# Nanobody mutants against a NIPSNAP family protein

Target, a NIPSNAP family protein: MGEVSYSAIDRAYPYQVALPDDICCMHNLTLIMEFCETRGLHHLTQHVTAVWPNGKQEHYRLHCFADLASAEPFRDHFGGVMFDPKRDRENSRARGAWHRKDEYKRILESGPLRVPEILRV

Starting nanobody, numbered sequentially rather than by an antibody scheme: EVQLVESGGGLVKPGGSLRLSCAASGFLDGIIYQFWFRQAPGKEREFVSAIDKLGRLSYADSVKGRFTISRDNAKNSLYLQMNSLRAEDTAVYYCVTEILRGGRIYHYWGQGTLVTVSS

Predicted complex (target, then binder):
């Protein structure tokens, strides 16, 4: 096991839901903000680059929560993948890539979120 | 840090036009999206329009064809040209800038500018 490197956010907000960057932007941001505000969920947002075995790369947003009880309703509503910063960041660096083990698939819809038409190319 | 100041709101009759401005100052490296929200009394915040760092534009269906987002990078300013205004456009309009810095995504909000569309 290589050196483990964490940001202060990963230590304070270890329960993280990963979603593609382009499904979290524009009109989707209002859906995410409203969901969190109406439920009193406090979270911070980080970035990770996901890398698949075929060499594809995509930007992902990490929706970071202090406890699992906050992260689970978010993931249940919007979908996404639970991200473990101790396990999933390559070489445990704050900017470390997320090496995926599954087959690449572009996600255009997840729960109520929809990639904006201008970005669907 | 980053400060956003909106201006250009006011009272206008239906069918009229207004141009909103949002002046940004501070450390602006890392902008990924800039956009306008609005919030009418008693309603939830609503997406209006966005522009990304590559200049790609998006509009809510309710404003498409009437509103135009633009920016002037030399002036660090974002604009919303609002034409053919309707009573349902009455709201406080907020500019928002999304910045990626140090692996974290930040959202900076202006204080808002009121647009009232009334006979």
């Amino acid at each position: 096991m290589g050196e483990v490197s964490y940001s202060a956010i990963d230590r304070a907000y270890p329960y993280q839901v990963a979603l593609p960057d382009d499904i979290c932007c524009m009109h989707n941001l209002t859906l995410i903000m409203e969901f969190c505000e109406t439920r009193g969920l406090h979270h911070l947002t980080q970035h990770v680059t996901a890398v698949w075995p075929n060499g594809k790369q995509e930007h992902y947003r990490l929706h970071c929560f202090a406890d699992l009880a906050s992260a689970e309703p978010f993931r249940d509503h919007f979908g996404g993948v639970m991200f473990d910063p101790k396990r999933d960041r390559e070489n445990s660096r704050a900017r470390g890539a997320w090496h995926r083990k599954d087959e690449y698939k572009r996600i255009l819809e997840s729960g109520p979120l929809r990639v904006p038409e201008i970005l669907r190319v | 840090e980053v400060q956003l100041v909106e201006s250009g709101g006011g009272l206008v009759k239906p069918g009229g036009s207004l141009r909103l401005s949002c002046a940004a100052s501070g450390f602006l490296d890392g902008i990924i999206y800039q956009f306008w929200f609005r919030q009418a009394p008693g309603k939830e915040r609503e997406f209006v329009s966005a522009i990304d760092k590559l200049g790609r534009l998006s509009y809510a269906d309710s404003v498409k064809g009437r509103f135009t987002i633009s920016r002037d990078n030399a002036k660090n300013s974002l604009y919303l040209q609002m034409n053919s205004l309707r009573a349902e456009d009455t709201a406080v309009y907020y500019c928002v800038t999304e910045i990626l810095r140090g692996g974290r995504i930040y959202h900076y909000w202006g204080q808002g500018t009121l647009v009232t569309v009334s006979s």

All structures and binding outcomes here were computed, not measured.

## 1. Positions 103 and 104

Changing glycine 103 to asparagine and arginine 104 to tryptophan left the nanobody a weaker predicted binder. In CDR3, Asn103 kept the backbone hydrogen bond with target His47 and added a bond to Ala94, while Trp104 traded target Leu44 for Tyr6. These contacts did not explain the loss, and the start remained the baseline.

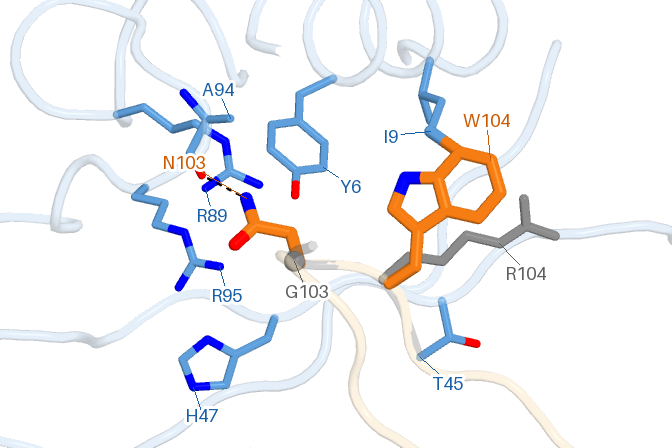
Glycine 103 to asparagine and arginine 104 to tryptophan (old side chains gray, new orange), with target Tyr6, His47 and Ala94 in blue. In every panel, a dashed line is a polar contact in that particular model; the text follows the consensus of the predictions, so the two can differ.

## 2. Positions 32 and 103

Changing isoleucine 32 to arginine and glycine 103 to threonine seemed to enhance predicted affinity greatly. In CDR1, Ile32 had only grazed target Arg61, whereas Arg32 formed a salt bridge with target Asp21, despite Arg61's nearby positive charge. Thr103 kept the backbone bond, hydrogen-bonded to target Gln46 and rested against Arg95. Either change may have driven the gain, and both entered the baseline.

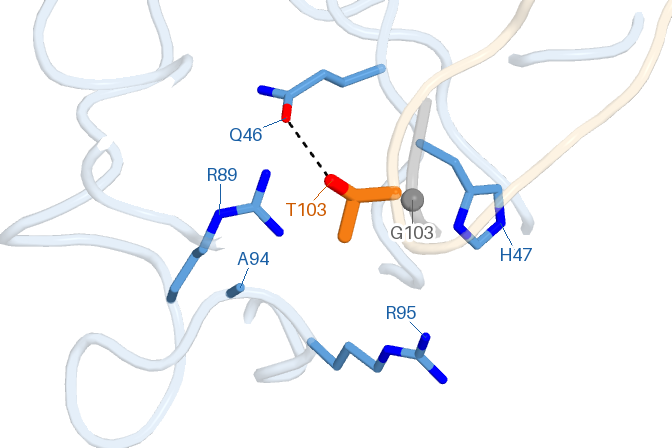
Glycine 103 to threonine, with target Gln46, His47 and Arg95.

## 3. Positions 56 and 105

Carrying arginine 56 to valine and isoleucine 105 to methionine, the mutant was predicted to bind worse than the baseline. Val56 in CDR2 still met target Ile118, but Met105 in CDR3 lost target Gln46. Branched isoleucine may fit that strand better.

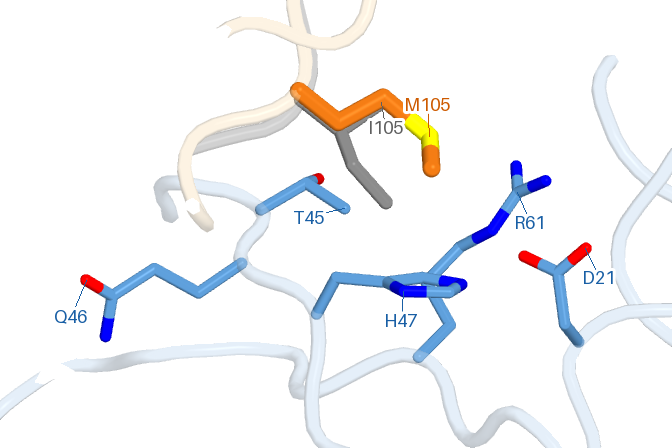
Isoleucine 105 to methionine, with target Thr45, Gln46 and Arg61.

## 4. Positions 33 and 57

Changing tyrosine 33 to asparagine and leucine 57 to phenylalanine likely disfavored complex formation, by a large computed margin. The CDR1 tyrosine had covered target Cys25 and Met26, a surface the small, polar asparagine hardly reached. Binder position 57 stayed peripheral, making the lost ring the likelier cause.

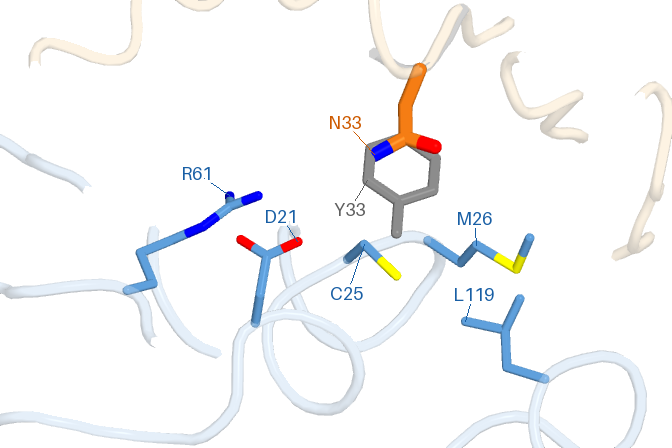
Tyrosine 33 to asparagine, with target Cys25 and Met26.

## 5. Positions 35 and 107

Our calculations indicated that changing phenylalanine 35 to tyrosine and histidine 107 to tryptophan favored complex formation. Tyr35 in CDR1 retained packing against target Met26 and Leu29, and its hydroxyl bonded to the Met26 backbone. The larger CDR3 ring reached target Thr45 as well as Leu29. Both were carried forward.

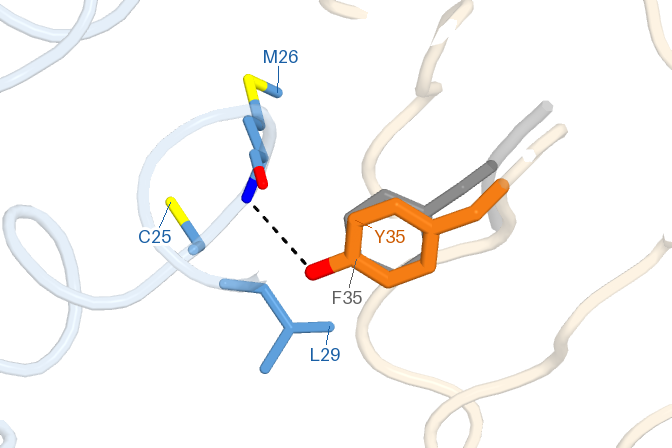
Phenylalanine 35 to tyrosine, with target Met26 and Leu29.

## 6. Positions 98 and 103

Changing glutamate 98 to tryptophan and threonine 103 to glutamine left a far weaker predicted binder. No reliable complex emerged, so the new contacts were unknown. Tryptophan could not, however, replace the salt bridge from CDR3's Glu98 to target Arg61.

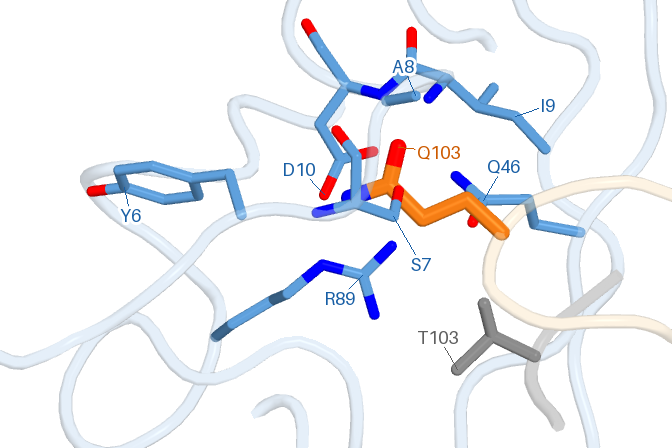
Threonine 103 to glutamine, overlaid on the baseline pose, with target Ile9 and Gln46.

## 7. Positions 56 and 98

Changing arginine 56 to leucine and glutamate 98 to glutamine seemed to diminish predicted affinity sharply. Arg56 had lain against target Ile118 and Leu119, but this mutant could not be placed with confidence. Glutamine keeps glutamate's size without its charge, hinting that the charge facing target Arg61 mattered.

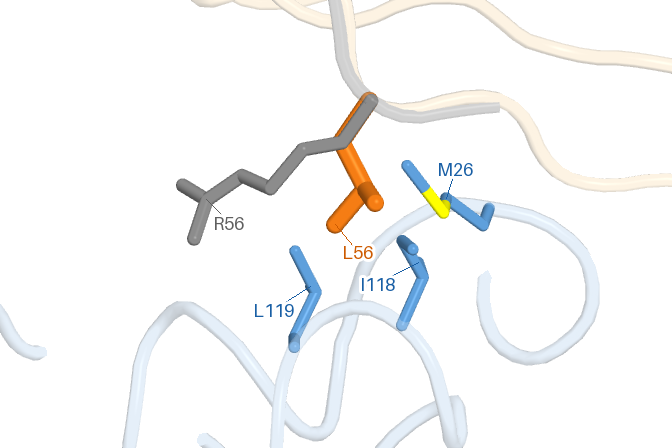
Arginine 56 to leucine, overlaid on the baseline pose, with target Ile118 and Leu119.

## 8. Positions 50 and 56

With alanine 50 changed to phenylalanine and arginine 56 to tryptophan, the mutant was expected to bind worse than the baseline. Phe50 still touched target Met26, but binder Tyr33 no longer did, and Trp56 let go of target Ile118 and Leu119. Two bulky rings may have crowded CDR2.

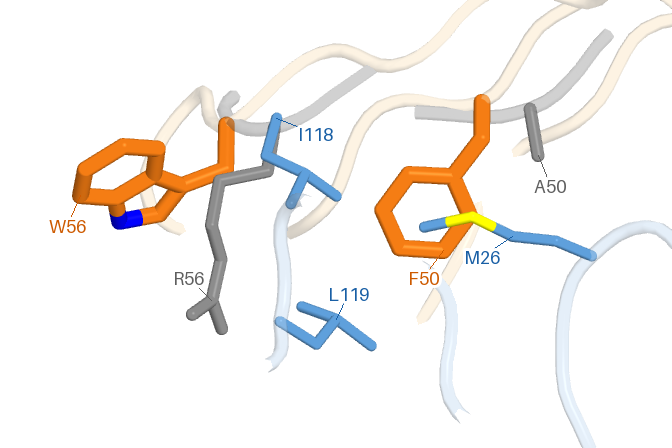
Alanine 50 to phenylalanine and arginine 56 to tryptophan, with target Met26, Ile118 and Leu119.

## 9. Positions 103 and 105

Changing threonine 103 to asparagine and isoleucine 105 to arginine likely disfavored the modelled complex heavily. Asn103 exchanged the hydrogen bond to target Gln46 for one to Ala94. Arg105 gained a salt bridge with target Asp21, but sat near positive Arg61 and lost the backbone bond to Thr45. The new bridge apparently could not compensate.

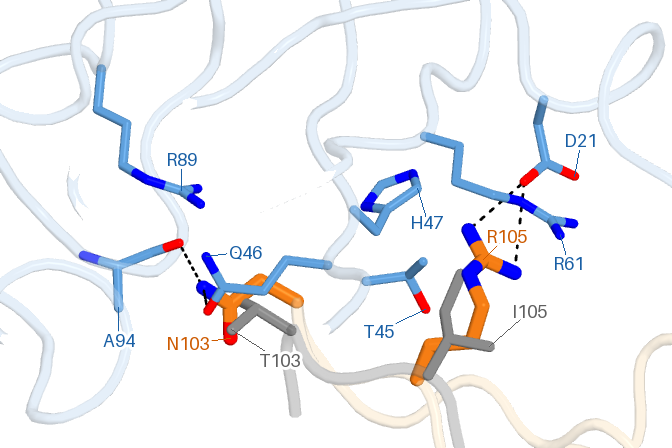
Threonine 103 to asparagine and isoleucine 105 to arginine, with target Asp21, Thr45 and Arg61.

## 10. Positions 58 and 104

Calculations indicated that changing serine 58 to phenylalanine and arginine 104 to proline favored binding. Ser58 in CDR2 had touched only target Met26, while the ring also reached Pro116, Ile118 and Leu119, a hydrophobic patch. Pro104 kept target Ile9, lost Leu44 and may have stiffened CDR3. Both joined the baseline, although binder Tyr33 and Tyr35 each lost a hydrogen bond.

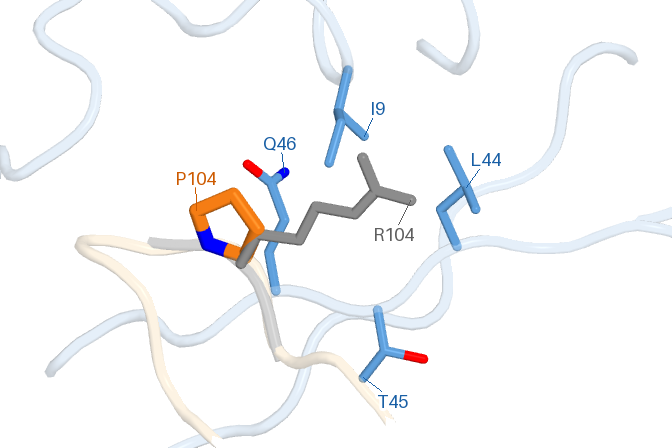
Arginine 104 to proline, with target Ile9 and Leu44.

## 11. Positions 98 and 103

Changing glutamate 98 to glutamine and threonine 103 to isoleucine made a much weaker predicted binder. The salt bridge to target Arg61 vanished, along with hydrogen bonds to target Thr45, Gln46 and His47. CDR3 appeared to have lost its polar anchors.

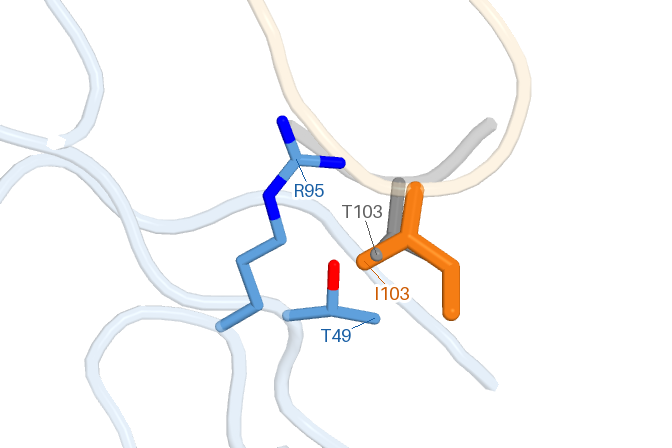
Threonine 103 to isoleucine, with the baseline overlaid on the new pose beside target Thr49 and Arg95.

## 12. Positions 35 and 107

Changing tyrosine 35 to phenylalanine and tryptophan 107 to histidine seemed to leave predicted affinity intact. Packing on target Met26 and Leu29 survived this reversal of mutant 5. The extra contacts of Tyr35 and Trp107 had already disappeared from the baseline, perhaps explaining the tie. The baseline kept both.

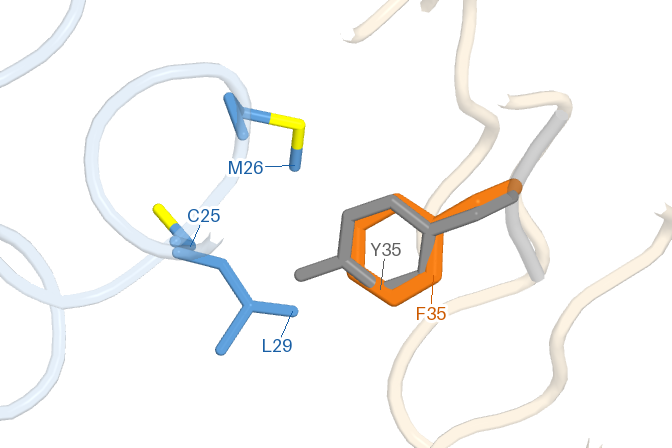
Tyrosine 35 to phenylalanine, with target Met26 and Leu29.

## 13. Positions 58 and 103

Carrying phenylalanine 58 to leucine and threonine 103 to methionine, the mutant was predicted to bind less well than the baseline. The smaller Leu58 lost target Ile118 and Leu119. Met103 reached target Tyr6 and Ala94 but gave up the Gln46 hydrogen bond. Either loss could have mattered.

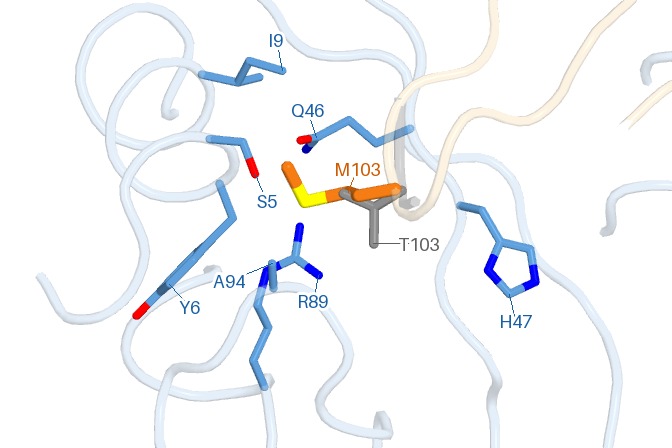
Threonine 103 to methionine, with target Tyr6, Gln46 and Ala94.

## 14. Positions 56 and 107

Changing arginine 56 to lysine and tryptophan 107 to phenylalanine likely left modelled complex formation unaffected. Lys56 kept target Ile118 and added Leu119, while Phe107 still covered target Leu29. Both preserved the side chain's character, and the baseline stood.

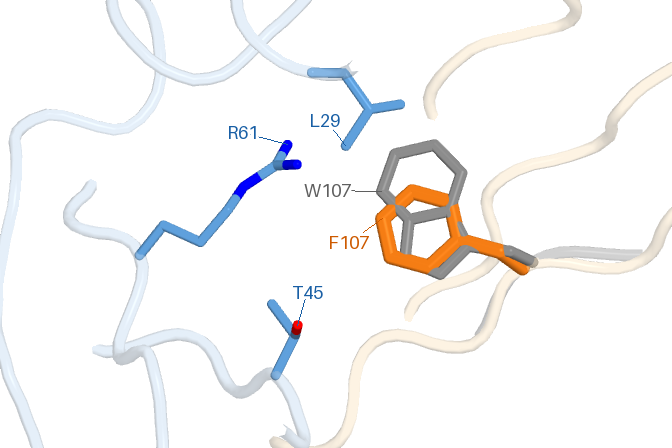
Tryptophan 107 to phenylalanine, with target Leu29 and Thr45.

## 15. Positions 33 and 98

Our calculations indicated that changing tyrosine 33 to leucine and glutamate 98 to tryptophan strongly disfavored binding. The pose was too uncertain to interpret, but the mutant lacked both the ring that had covered target Cys25 and Met26 and the charge that had paired with target Arg61.

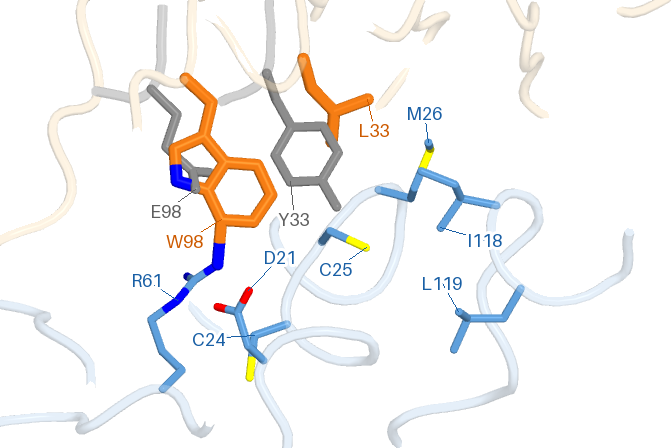
Tyrosine 33 to leucine and glutamate 98 to tryptophan, with target Cys25, Met26 and Arg61.

## 16. Positions 33 and 105

Changing tyrosine 33 to lysine and isoleucine 105 to alanine left a far weaker predicted binder. Lys33 still touched target Cys25 and Met26, though without a flat ring. Ala105 kept backbone bonding but lost packing against target Thr45, Gln46, His47 and Arg61, suggesting that side-chain bulk mattered too.

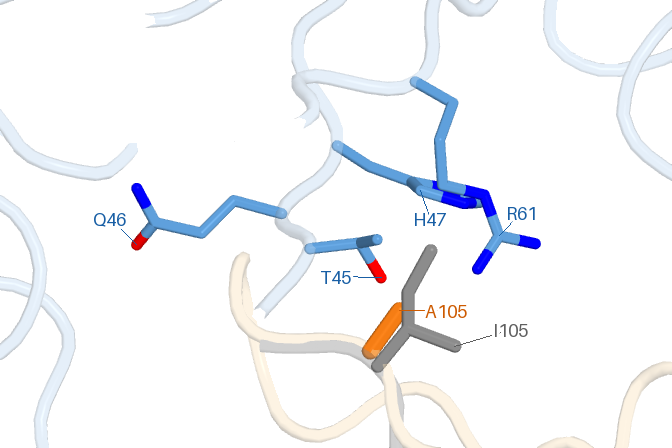
Isoleucine 105 to alanine, with target Thr45, Gln46, His47 and Arg61.

## 17. Positions 35 and 56

Changing tyrosine 35 to arginine and arginine 56 to leucine seemed to diminish computed affinity greatly. Leu56 retained target Ile118. Arg35 abandoned target Met26 and Leu29 and brought positive charge near Arg61, so it was probably the costlier change.

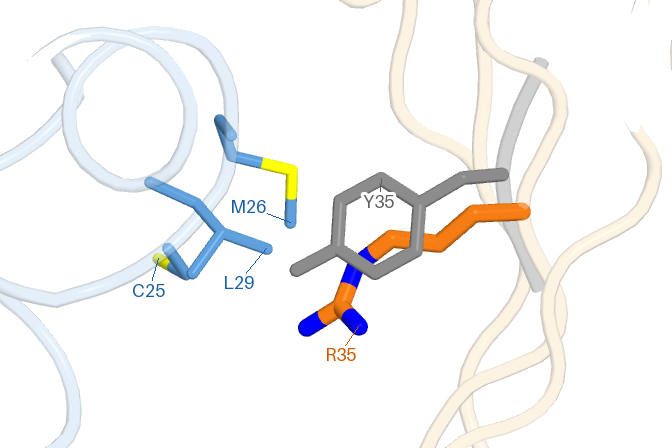
Tyrosine 35 to arginine, with target Met26 and Leu29.

## 18. Positions 98 and 102

With glutamate 98 changed to aspartate and glycine 102 to tryptophan, the mutant was predicted to bind far worse than the baseline. Asp98 preserved the salt bridge. Gly102 had only brushed target Arg95, whereas Trp102 leaned on it and His47. Binder Thr103, however, lost both hydrogen bonds to the target, so the added bulk or shorter acid may have displaced CDR3.

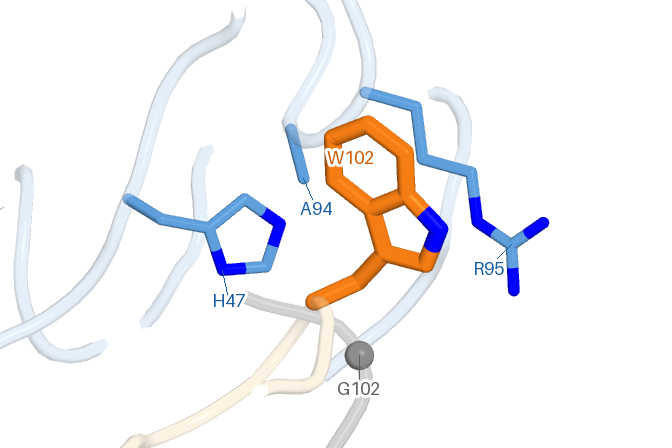
Glycine 102 to tryptophan, with target His47 and Arg95.

## 19. Positions 35 and 103

Changing tyrosine 35 to tryptophan and threonine 103 to leucine likely disfavored complex formation, with a large predicted loss. Trp35 added target Cys25, but binder Phe37 lost target Leu29 and Met33, possibly through crowding. Leu103 kept its backbone bond but had no hydroxyl for target Gln46.

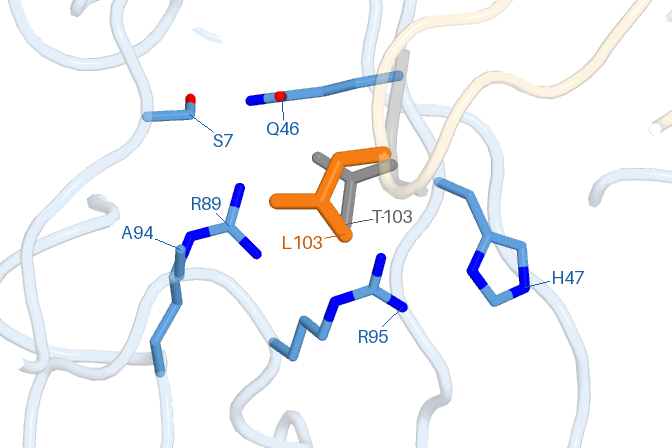
Threonine 103 to leucine, with target Gln46, His47 and Ala94.

## What this target wants

The best design was mutant 10, predicted to bind far better than the start, with a confidently modelled interface. It carried Arg32, Tyr35, Phe58, Thr103, Pro104 and Trp107.

Its sequence: EVQLVESGGGLVKPGGSLRLSCAASGFLDGIRYQYWFRQAPGKEREFVSAIDKLGRLFYADSVKGRFTISRDNAKNSLYLQMNSLRAEDTAVYYCVTEILRGTPIYWYWGQGTLVTVSS

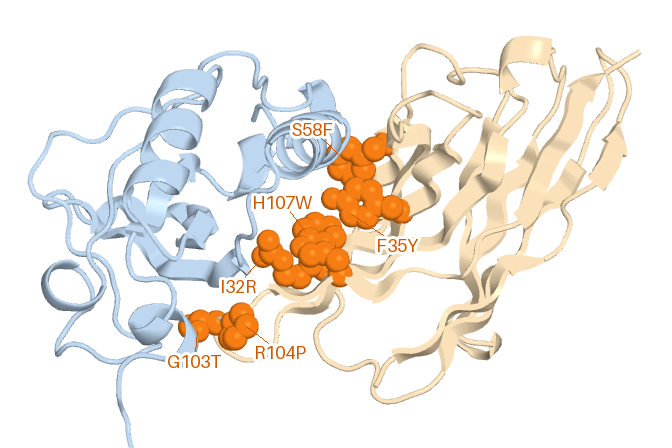
The final complex, with the target pale blue, the binder pale orange and side chains differing from the start as orange spheres.

Changes came in pairs, so individual preferences are inferences. The predictions favored complementary charges, with binder Arg32 facing target Asp21 and binder Glu98 facing target Arg61. They also favored CDR3 backbone pairing with target Thr45 and His47, supported by the binder's Thr103 hydroxyl and branched Ile105.

On the hydrophobic surface, they favored binder Tyr33, tyrosine or phenylalanine at 35, and Phe58 around target Met26, with the last ring extending to target Pro116, Ile118 and Leu119. Binder position 107 accepted several rings, and 56 accepted lysine.

They disfavored mutants that removed the binder's charge at 98, ring at 33 or threonine at 103, put arginine at 35 or 105, or added bulky rings at 50, 56 or 102.